Side-chain substitutions in a minibinder against SsgA

A phenylalanine on a helix of the sporulation protein SsgA lay at the center of this binding site, with aliphatic side chains nearby and arginines and glutamates around the edges. The binder was a 90-residue helical miniprotein. All structures and binding effects described here were computed, and none was measured.

Target sequence: MEATIEEEIDLRLVLSPDNGITVPARLRYRTDDPYAVHVSFHIHSDTPVHWTFARELLIEGVFRPCGQGDVRVWPTRHAAQPVVCLALSSPDGDALLETPTVTVSSWLERTLRAVPPGGEAGLLGIEEGLEALLSPES

Starting binder: NNPDVFSEEAYESYLEVVDSIYILVLKEALEKGMTKKEISELIDKEFKKDLKELKKRFSKNDIRHLKKAFERAKRWMTMWIYEKVKKAQQ

A model of the two together, with the target as the first chain:
Amino acid sequence: MEATIEEEIDLRLVLSPDNGITVPARLRYRTDDPYAVHVSFHIHSDTPVHWTFARELLIEGVFRPCGQGDVRVWPTRHAAQPVVCLALSSPDGDALLETPTVTVSSWLERTLRAVPPGGEAGLLGIEEGLEALLSPES
Amino acid sequence: NNPDVFSEEAYESYLEVVDSIYILVLKEALEKGMTKKEISELIDKEFKKDLKELKKRFSKNDIRHLKKAFERAKRWMTMWIYEKVKKAQQ
């Protein structure tokens, strides 16, 4: 059975070392796409920004730097508060985002309870294997 | 959130400790095919070594917060390192 694990959070969009703005965002994880996490946020009501990347980058990024290229995740601090920093790059532009560590890790724990690490392949492989076994022609 | 508030210096030291432990334990766990329990115990062992030095530099309050944050990091590191061990053995 498919499940969607969502949470609405505030992200801090970093504009400069001393300047940022808060943007509302939605985190989404779907068990039918178990390797990915989805982040969406609205700068204006008409133009949402959507990002999809590997869940493992966010999991590891909670406690150490990971990723390269288009998506990098690492723990740091903002005003002595632990945060997870997310650097996103695309041909259309770059974004540097921060969220409190407890917020993102709490949501990630919900996703890990639904689909434990290593369980992602089992979901995909089981479904495919069952289809092959149940096929009358194959 | 109150459990994660540290002084700036204490938090930076904590992050360095976590990263150092992760790298060391991952390397050993992959090499030996360690169990989840063995991984968790090695993480604890290494943290105790680092904690001894941290206690010389930081307040009792900072150390309390460090230990609390480390319990969460240990759960995550153990889970993630073990996943990498299982994957390497396939």

In the starting model, target Phe63 was surrounded by Val18 and Tyr22 from binder helix 1 and by Trp76, Met77 and Trp80 from helix 3. Binder Glu8, Asp19 and Arg75 formed salt bridges with target Arg77, Arg64 and Glu109, respectively. Each candidate was made from, and compared with, the best binder so far, which I call the reference.

The first candidate was Tyr11Glu/Trp76Ala. Binder Tyr11, in helix 1, had rested on target Thr76 and Arg77, while Trp76 had lain against target Ile59, Phe63, Ser105, Leu108, Glu109 and Leu112. The pair came out behind in the prediction, and the binder could not be placed reliably. Loss of aromatic packing is a likely cause, though the two substitutions cannot be judged separately.

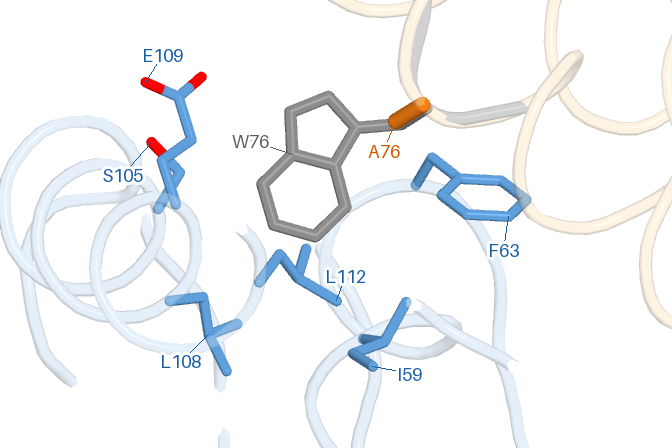
Trp76Ala laid onto the earlier pose, with the old side chain gray, the new one orange, and target residues including Ile59, Phe63 and Leu108 blue. In every panel, a dashed line is a polar contact in that particular model; a bond that most other predictions lack is treated as absent in the text.

Leu15Tyr changed a helix 1 residue that sat against target Pro75, on a strand. Predicted affinity was essentially unchanged, so the start remained the reference. Tyrosine kept the proline contact, suggesting room for a larger side chain, and elsewhere binder Lys84 gained a salt bridge to target Glu60.

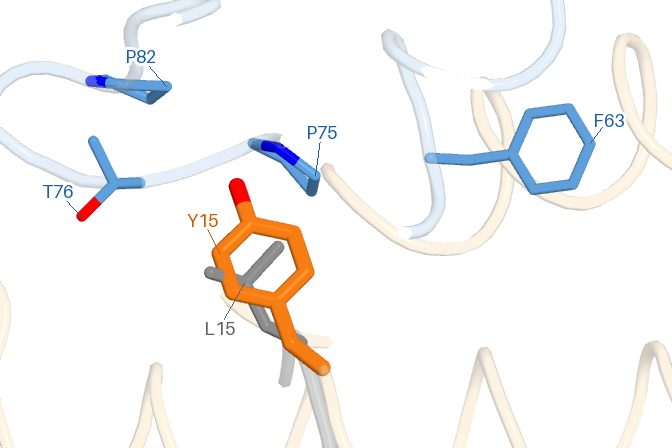
Leu15Tyr with target Phe63, Pro75, Thr76 and Pro82.

In Tyr22Gln/Ile23Leu, the original tyrosine had packed against target Phe63 and Arg64, whereas the isoleucine had only grazed Arg64. The predicted loss was large, and no dependable pose emerged. I would suspect the missing ring, but this pair did not isolate it.

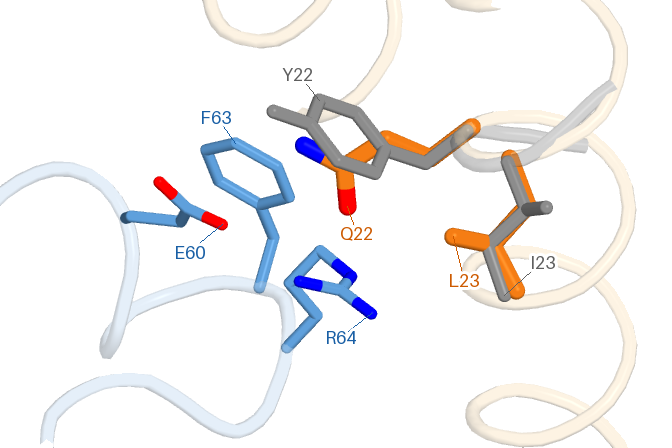
Tyr22Gln/Ile23Leu laid onto the earlier pose beside target Glu60, Phe63 and Arg64.

Tyr22Phe removed just the hydroxyl from that same ring beside target Phe63 and Arg64. Predicted affinity was lower, and the binding geometry was uncertain. A ring alone was apparently insufficient, perhaps because the hydroxyl suits the charged surroundings.

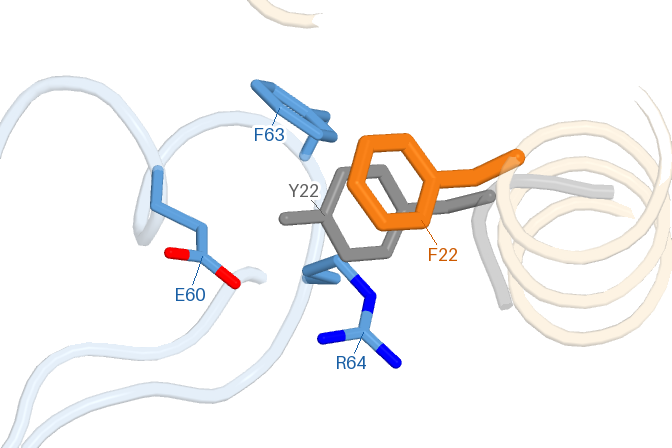
Tyr22Phe with target Glu60, Phe63 and Arg64.

Leu15Met/Met77Gln altered the binder's contacts with target Pro75 and Phe63, respectively. This candidate came out far behind in the prediction, with no trustworthy placement. Since position 15 had accepted tyrosine, a polar amide beside the target's phenyl ring seems the likelier cause, although that is an inference.

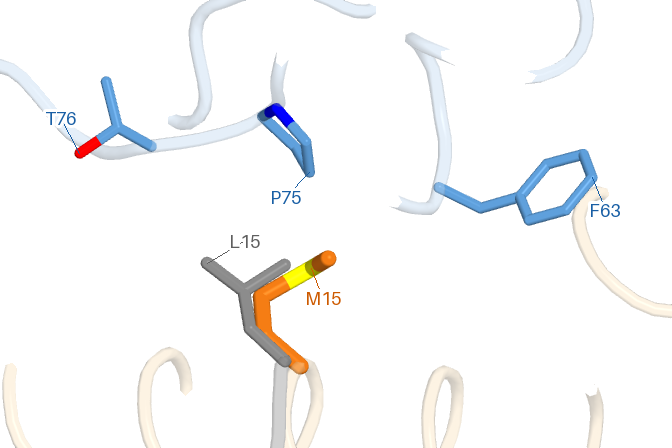
Leu15Met with target Phe63, Pro75 and Thr76.

Asp19Tyr replaced the helix 1 carboxylate that paired with target Arg64. A large predicted loss followed, and the pose was unresolved. Tyrosine cannot supply the negative charge, and its bulk may also have been hard to fit.

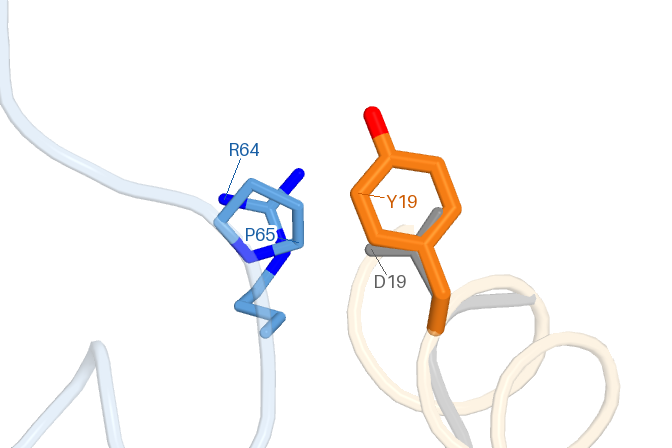
Asp19Tyr laid onto the earlier pose near target Arg64 and Pro65.

Arg72Ile changed a helix 3 residue that had brushed target Thr101, Val102, Ser105 and Glu109. It came out ahead in the prediction and became the reference. Isoleucine made only light contact with target Val62 and Thr101. Elsewhere, binder Tyr11 reached target Pro75 and binder Lys84 paired with target Glu56, while some contacts disappeared, including the hydrogen bond from binder Glu83 to the backbone of target Gly118. A compact nonpolar residue may suit this spot, but the contacts do not clearly explain the gain.

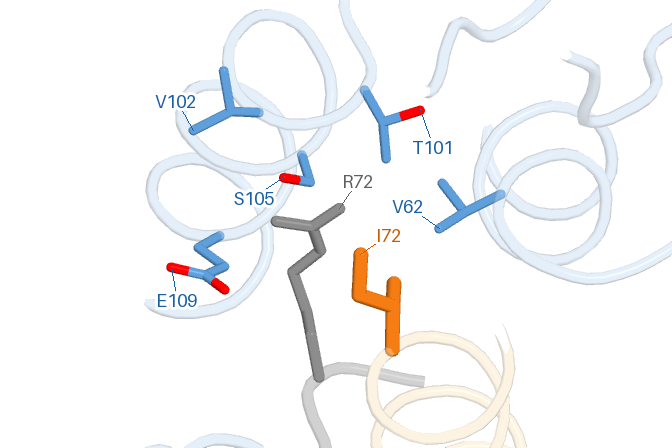
Arg72Ile with target Val62, Thr101, Val102, Ser105 and Glu109.

Ala69Asp put a charge on helix 3 where alanine had made no lasting target contact. Predicted affinity was higher, and the substitution was carried forward with Ile72. The aspartate lay against target Arg77 and formed a salt bridge with it, a plausible source of the gain. Binder Ala73 also settled against target Phe63.

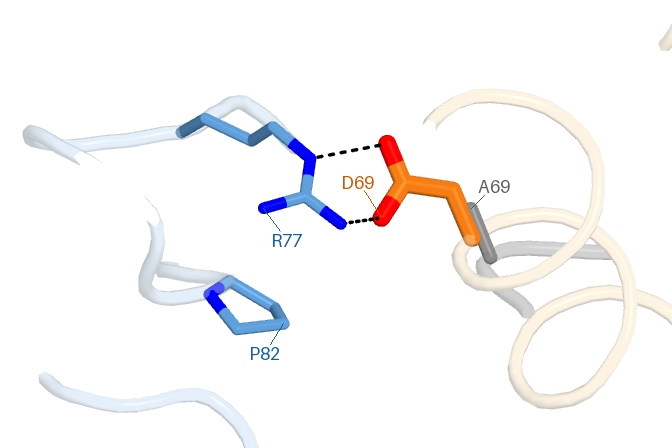
Ala69Asp with target Arg77 and Pro82.

Asp69Leu then exchanged that partner of target Arg77 for a nonpolar residue of similar shape. The result was a predicted loss. Leucine touched target Pro82 instead, and binder Ile72 packed against target Thr101, but this apparently did not make up for the salt bridge. Asp69 stayed.

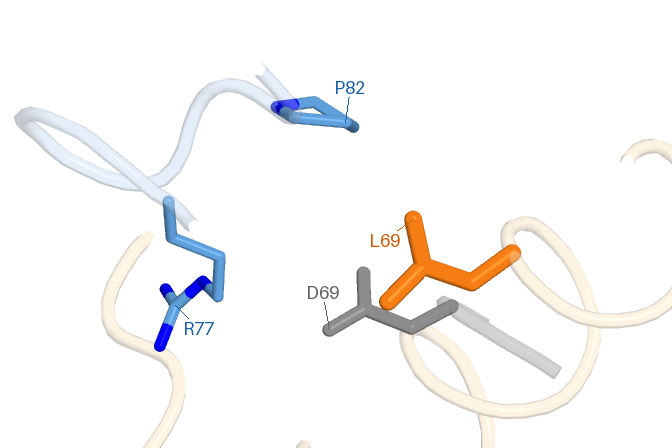
Asp69Leu with target Arg77 and Pro82.

Next door, Lys68Tyr replaced a lysine with no consistent target contact. The candidate finished level with the reference in the prediction and was not kept. Its ring only skimmed target Arg77 and Pro82, probably burying too little surface to matter.

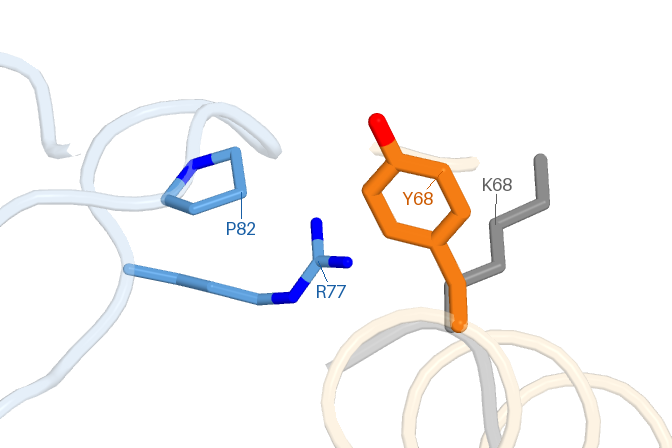
Lys68Tyr with target Arg77 and Pro82.

His65Asp/Met77Trp changed two helix 3 residues, a histidine in slight contact with target Arg77 and the methionine against target Phe63. The pair was predicted to destabilize the complex greatly and gave no reliable pose. Tryptophan may have crowded the space beside Phe63. Both candidates lacking binder Met77 had fared badly, but each carried a second substitution.

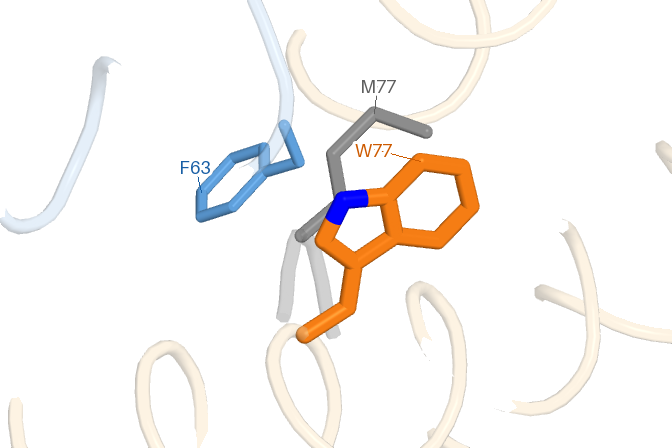
Met77Trp with target Phe63.

Tyr22Arg returned to the binder tyrosine, which in this reference hydrogen-bonded to target Glu60 as well as touching Phe63 and Arg64. Predicted affinity was far lower, and the binder's position was uncertain. Arginine could in principle pair with the glutamate, but it lacks the ring and may repel target Arg64. Together with the glutamine and phenylalanine results, this suggested a preference for both ring and hydroxyl.

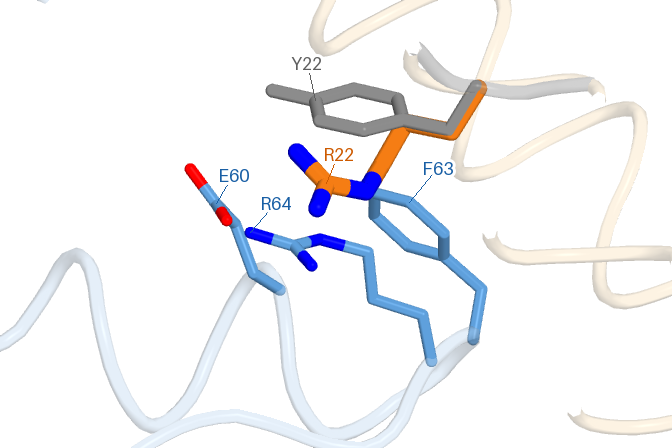
Tyr22Arg laid onto the earlier pose beside target Glu60, Phe63 and Arg64.

Phe6Val lay in the binder's N-terminal loop, where phenylalanine had found no steady partner. It was predicted to stabilize the complex and joined Asp69 and Ile72 in the reference. Valine rested on target Arg77, so the smaller side chain may have let the loop approach that strand.

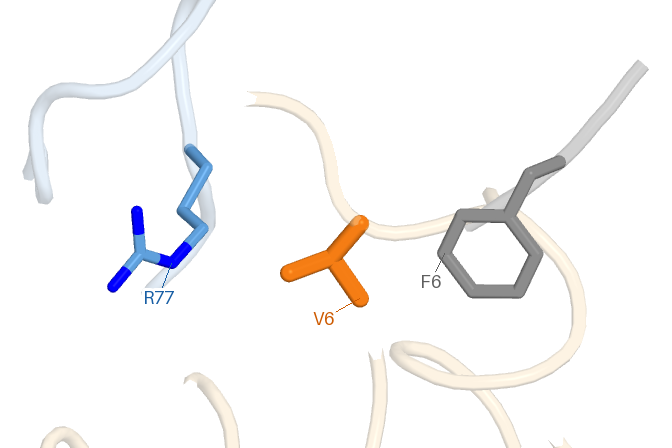
Phe6Val near target Arg77, with the old binder laid onto the new pose.

Trp80Leu replaced a helix 3 indole that had spanned target Glu56, Ile59, Glu60, Phe63 and Pro117 and hydrogen-bonded to Glu60. It came out behind in the prediction. Leucine still touched Ile59, Glu60 and Phe63, but lacked the wider reach and the hydrogen bond, which probably explains the loss. New packing by binder Val18 on target Phe63 and binder Met79 on target Pro117 did not compensate.

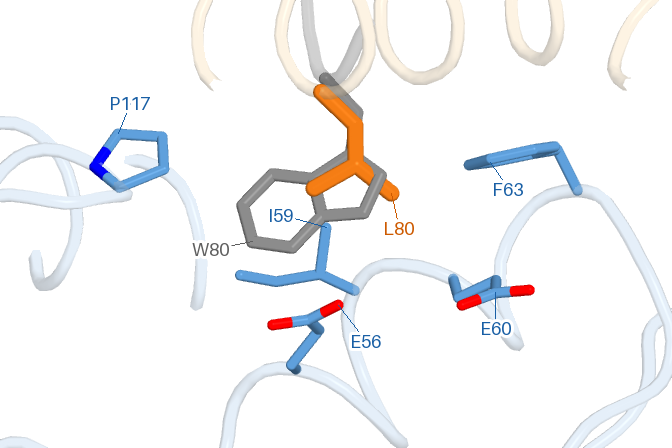
Trp80Leu with target Glu56, Ile59, Glu60, Phe63 and Pro117.

Trp76Lys changed the tryptophan one turn away, by then nestled among target Ile59, Val62, Phe63, Ser105, Leu108, Glu109 and Leu112. Here the predicted loss was large. Lysine retained only the Phe63 contact, and the binder shifted on the target. A flexible, charged chain was presumably a poor filling for this largely nonpolar pocket.

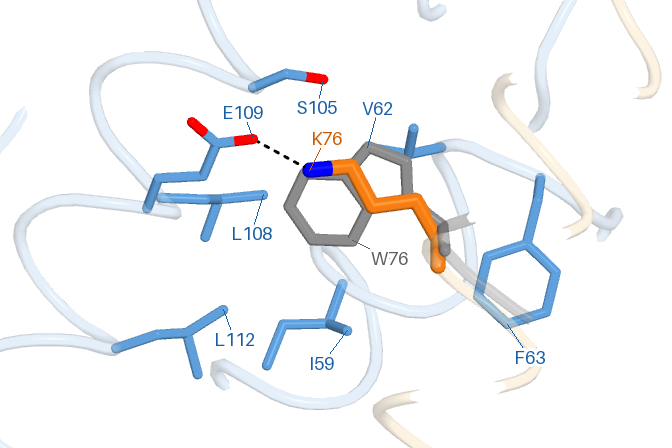
Trp76Lys among target residues including Ile59, Phe63, Leu108 and Leu112.

Ala73Glu altered the small helix 3 residue lying against target Phe63. Predicted affinity was much lower. Glutamate still touched the ring, likely at the cost of crowding and a partly buried charge. Helix 1 contacts changed too: binder Tyr11 left target Pro75 and hydrogen-bonded to the Thr76 backbone, and binder Leu15 lost contact with target Pro65.

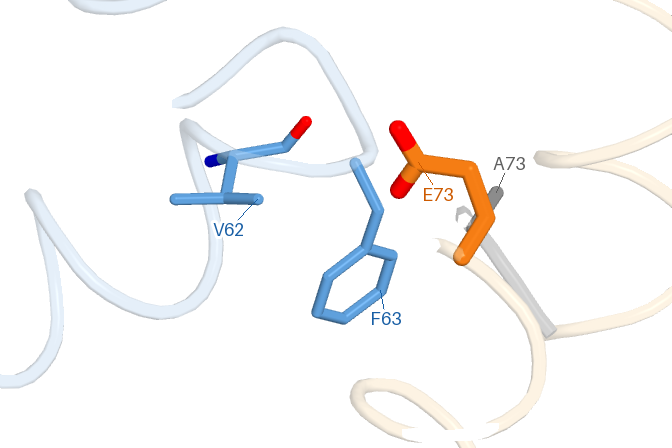
Ala73Glu with target Val62 and Phe63.

In Leu15Trp/Met79Arg, the leucine had touched target Pro65 and Pro75, while the helix 3 methionine had just reached target Ile59 and Leu112. The prediction hardly moved, and the reference stood. Tryptophan kept both proline contacts and added target Trp74 and a hydrogen bond to the Pro75 backbone, whereas arginine found no regular partner. Binder Asp4 picked up target Ala79, and binder Tyr11 lost Pro75. The substitutions may have offset each other, or both may have been neutral.

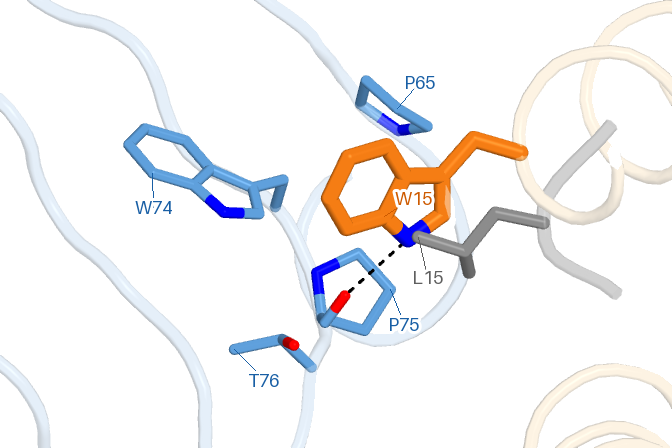
Leu15Trp with target Pro65, Trp74, Pro75 and Thr76.

Tyr11Phe took the hydroxyl off the binder ring lying along target Pro75, Thr76 and Arg77. Predicted affinity was about the same, and tyrosine was retained. Phenylalanine made the same contacts, so here, unlike at binder position 22, the ring seemed sufficient.

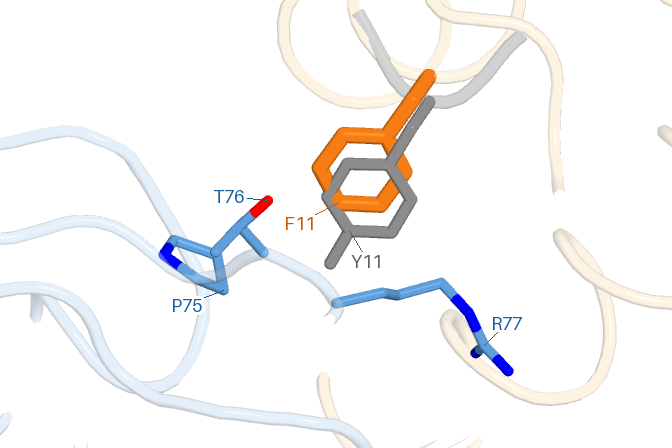
Tyr11Phe with target Pro75, Thr76 and Arg77.

His65Leu/Trp76Phe changed the histidine, now packed against target Arg77, and the tryptophan in the pocket beside target Phe63. The pair produced a predicted gain and became the reference. Leucine only grazed Arg77, and phenylalanine kept the pocket contacts except Leu112. The backbone of binder Asp4 hydrogen-bonded to target Arg77, binder Val5 met target Ala80, and binder Tyr11 traded target Pro75 for a hydrogen bond to the Thr76 backbone. Binder Leu15 lost both prolines. The smaller ring apparently fitted the pocket, but neither substitution can take the credit alone.

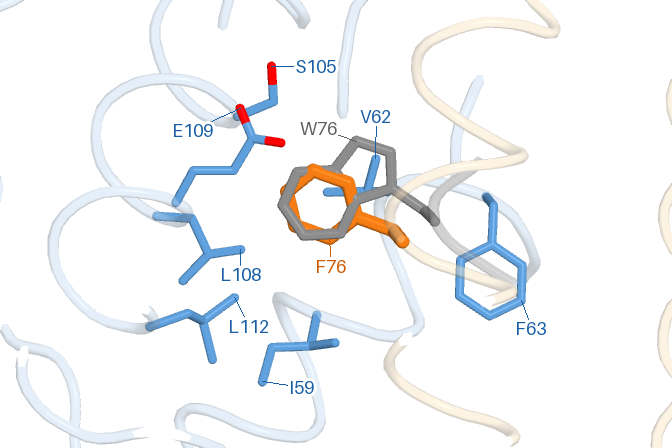
Trp76Phe among target residues including Ile59, Val62, Phe63 and Leu108.

That candidate was the best overall. It carried Phe6Val/His65Leu/Ala69Asp/Arg72Ile/Trp76Phe and came out far ahead of the start in the prediction.

Final binder: NNPDVVSEEAYESYLEVVDSIYILVLKEALEKGMTKKEISELIDKEFKKDLKELKKRFSKNDIRLLKKDFEIAKRFMTMWIYEKVKKAQQ

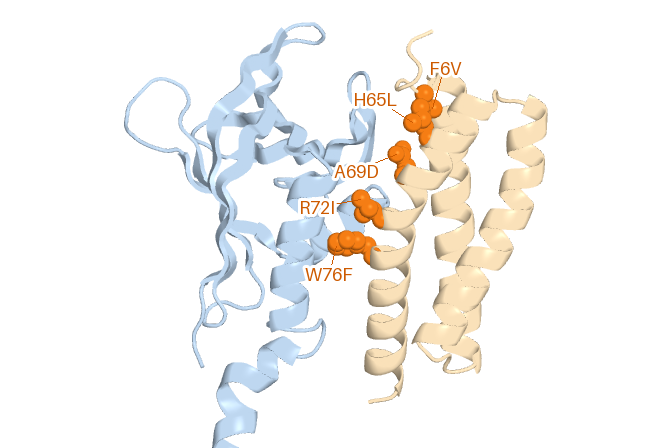
The final complex, with the target pale blue, the binder pale orange, and side chains that differ from the start as orange spheres.

The predictions favor a binder that encloses target Phe63 in closely fitting aromatic and nonpolar side chains. On the binder, that means tyrosine at 22, an aromatic ring at 76, and tryptophan at 80, where it can also hydrogen-bond to target Glu60. A small uncharged residue suits position 73, and methionine appears worth keeping at 77, although that evidence came only from paired substitutions.

Around this core, the predictions favor aspartates at binder positions 19 and 69, facing target Arg64 and Arg77, along with valine at 6 and isoleucine at 72. Leucine at 65 was tested only alongside Phe76. Binder position 11 accepted phenylalanine as readily as tyrosine, and larger rings at 15 or 68 brought no clear predicted benefit. The changes to avoid are putting charge against target Phe63, replacing the acidic partners of the target's arginines, and trimming the hydroxyl from binder Tyr22 or the indole from binder Trp80.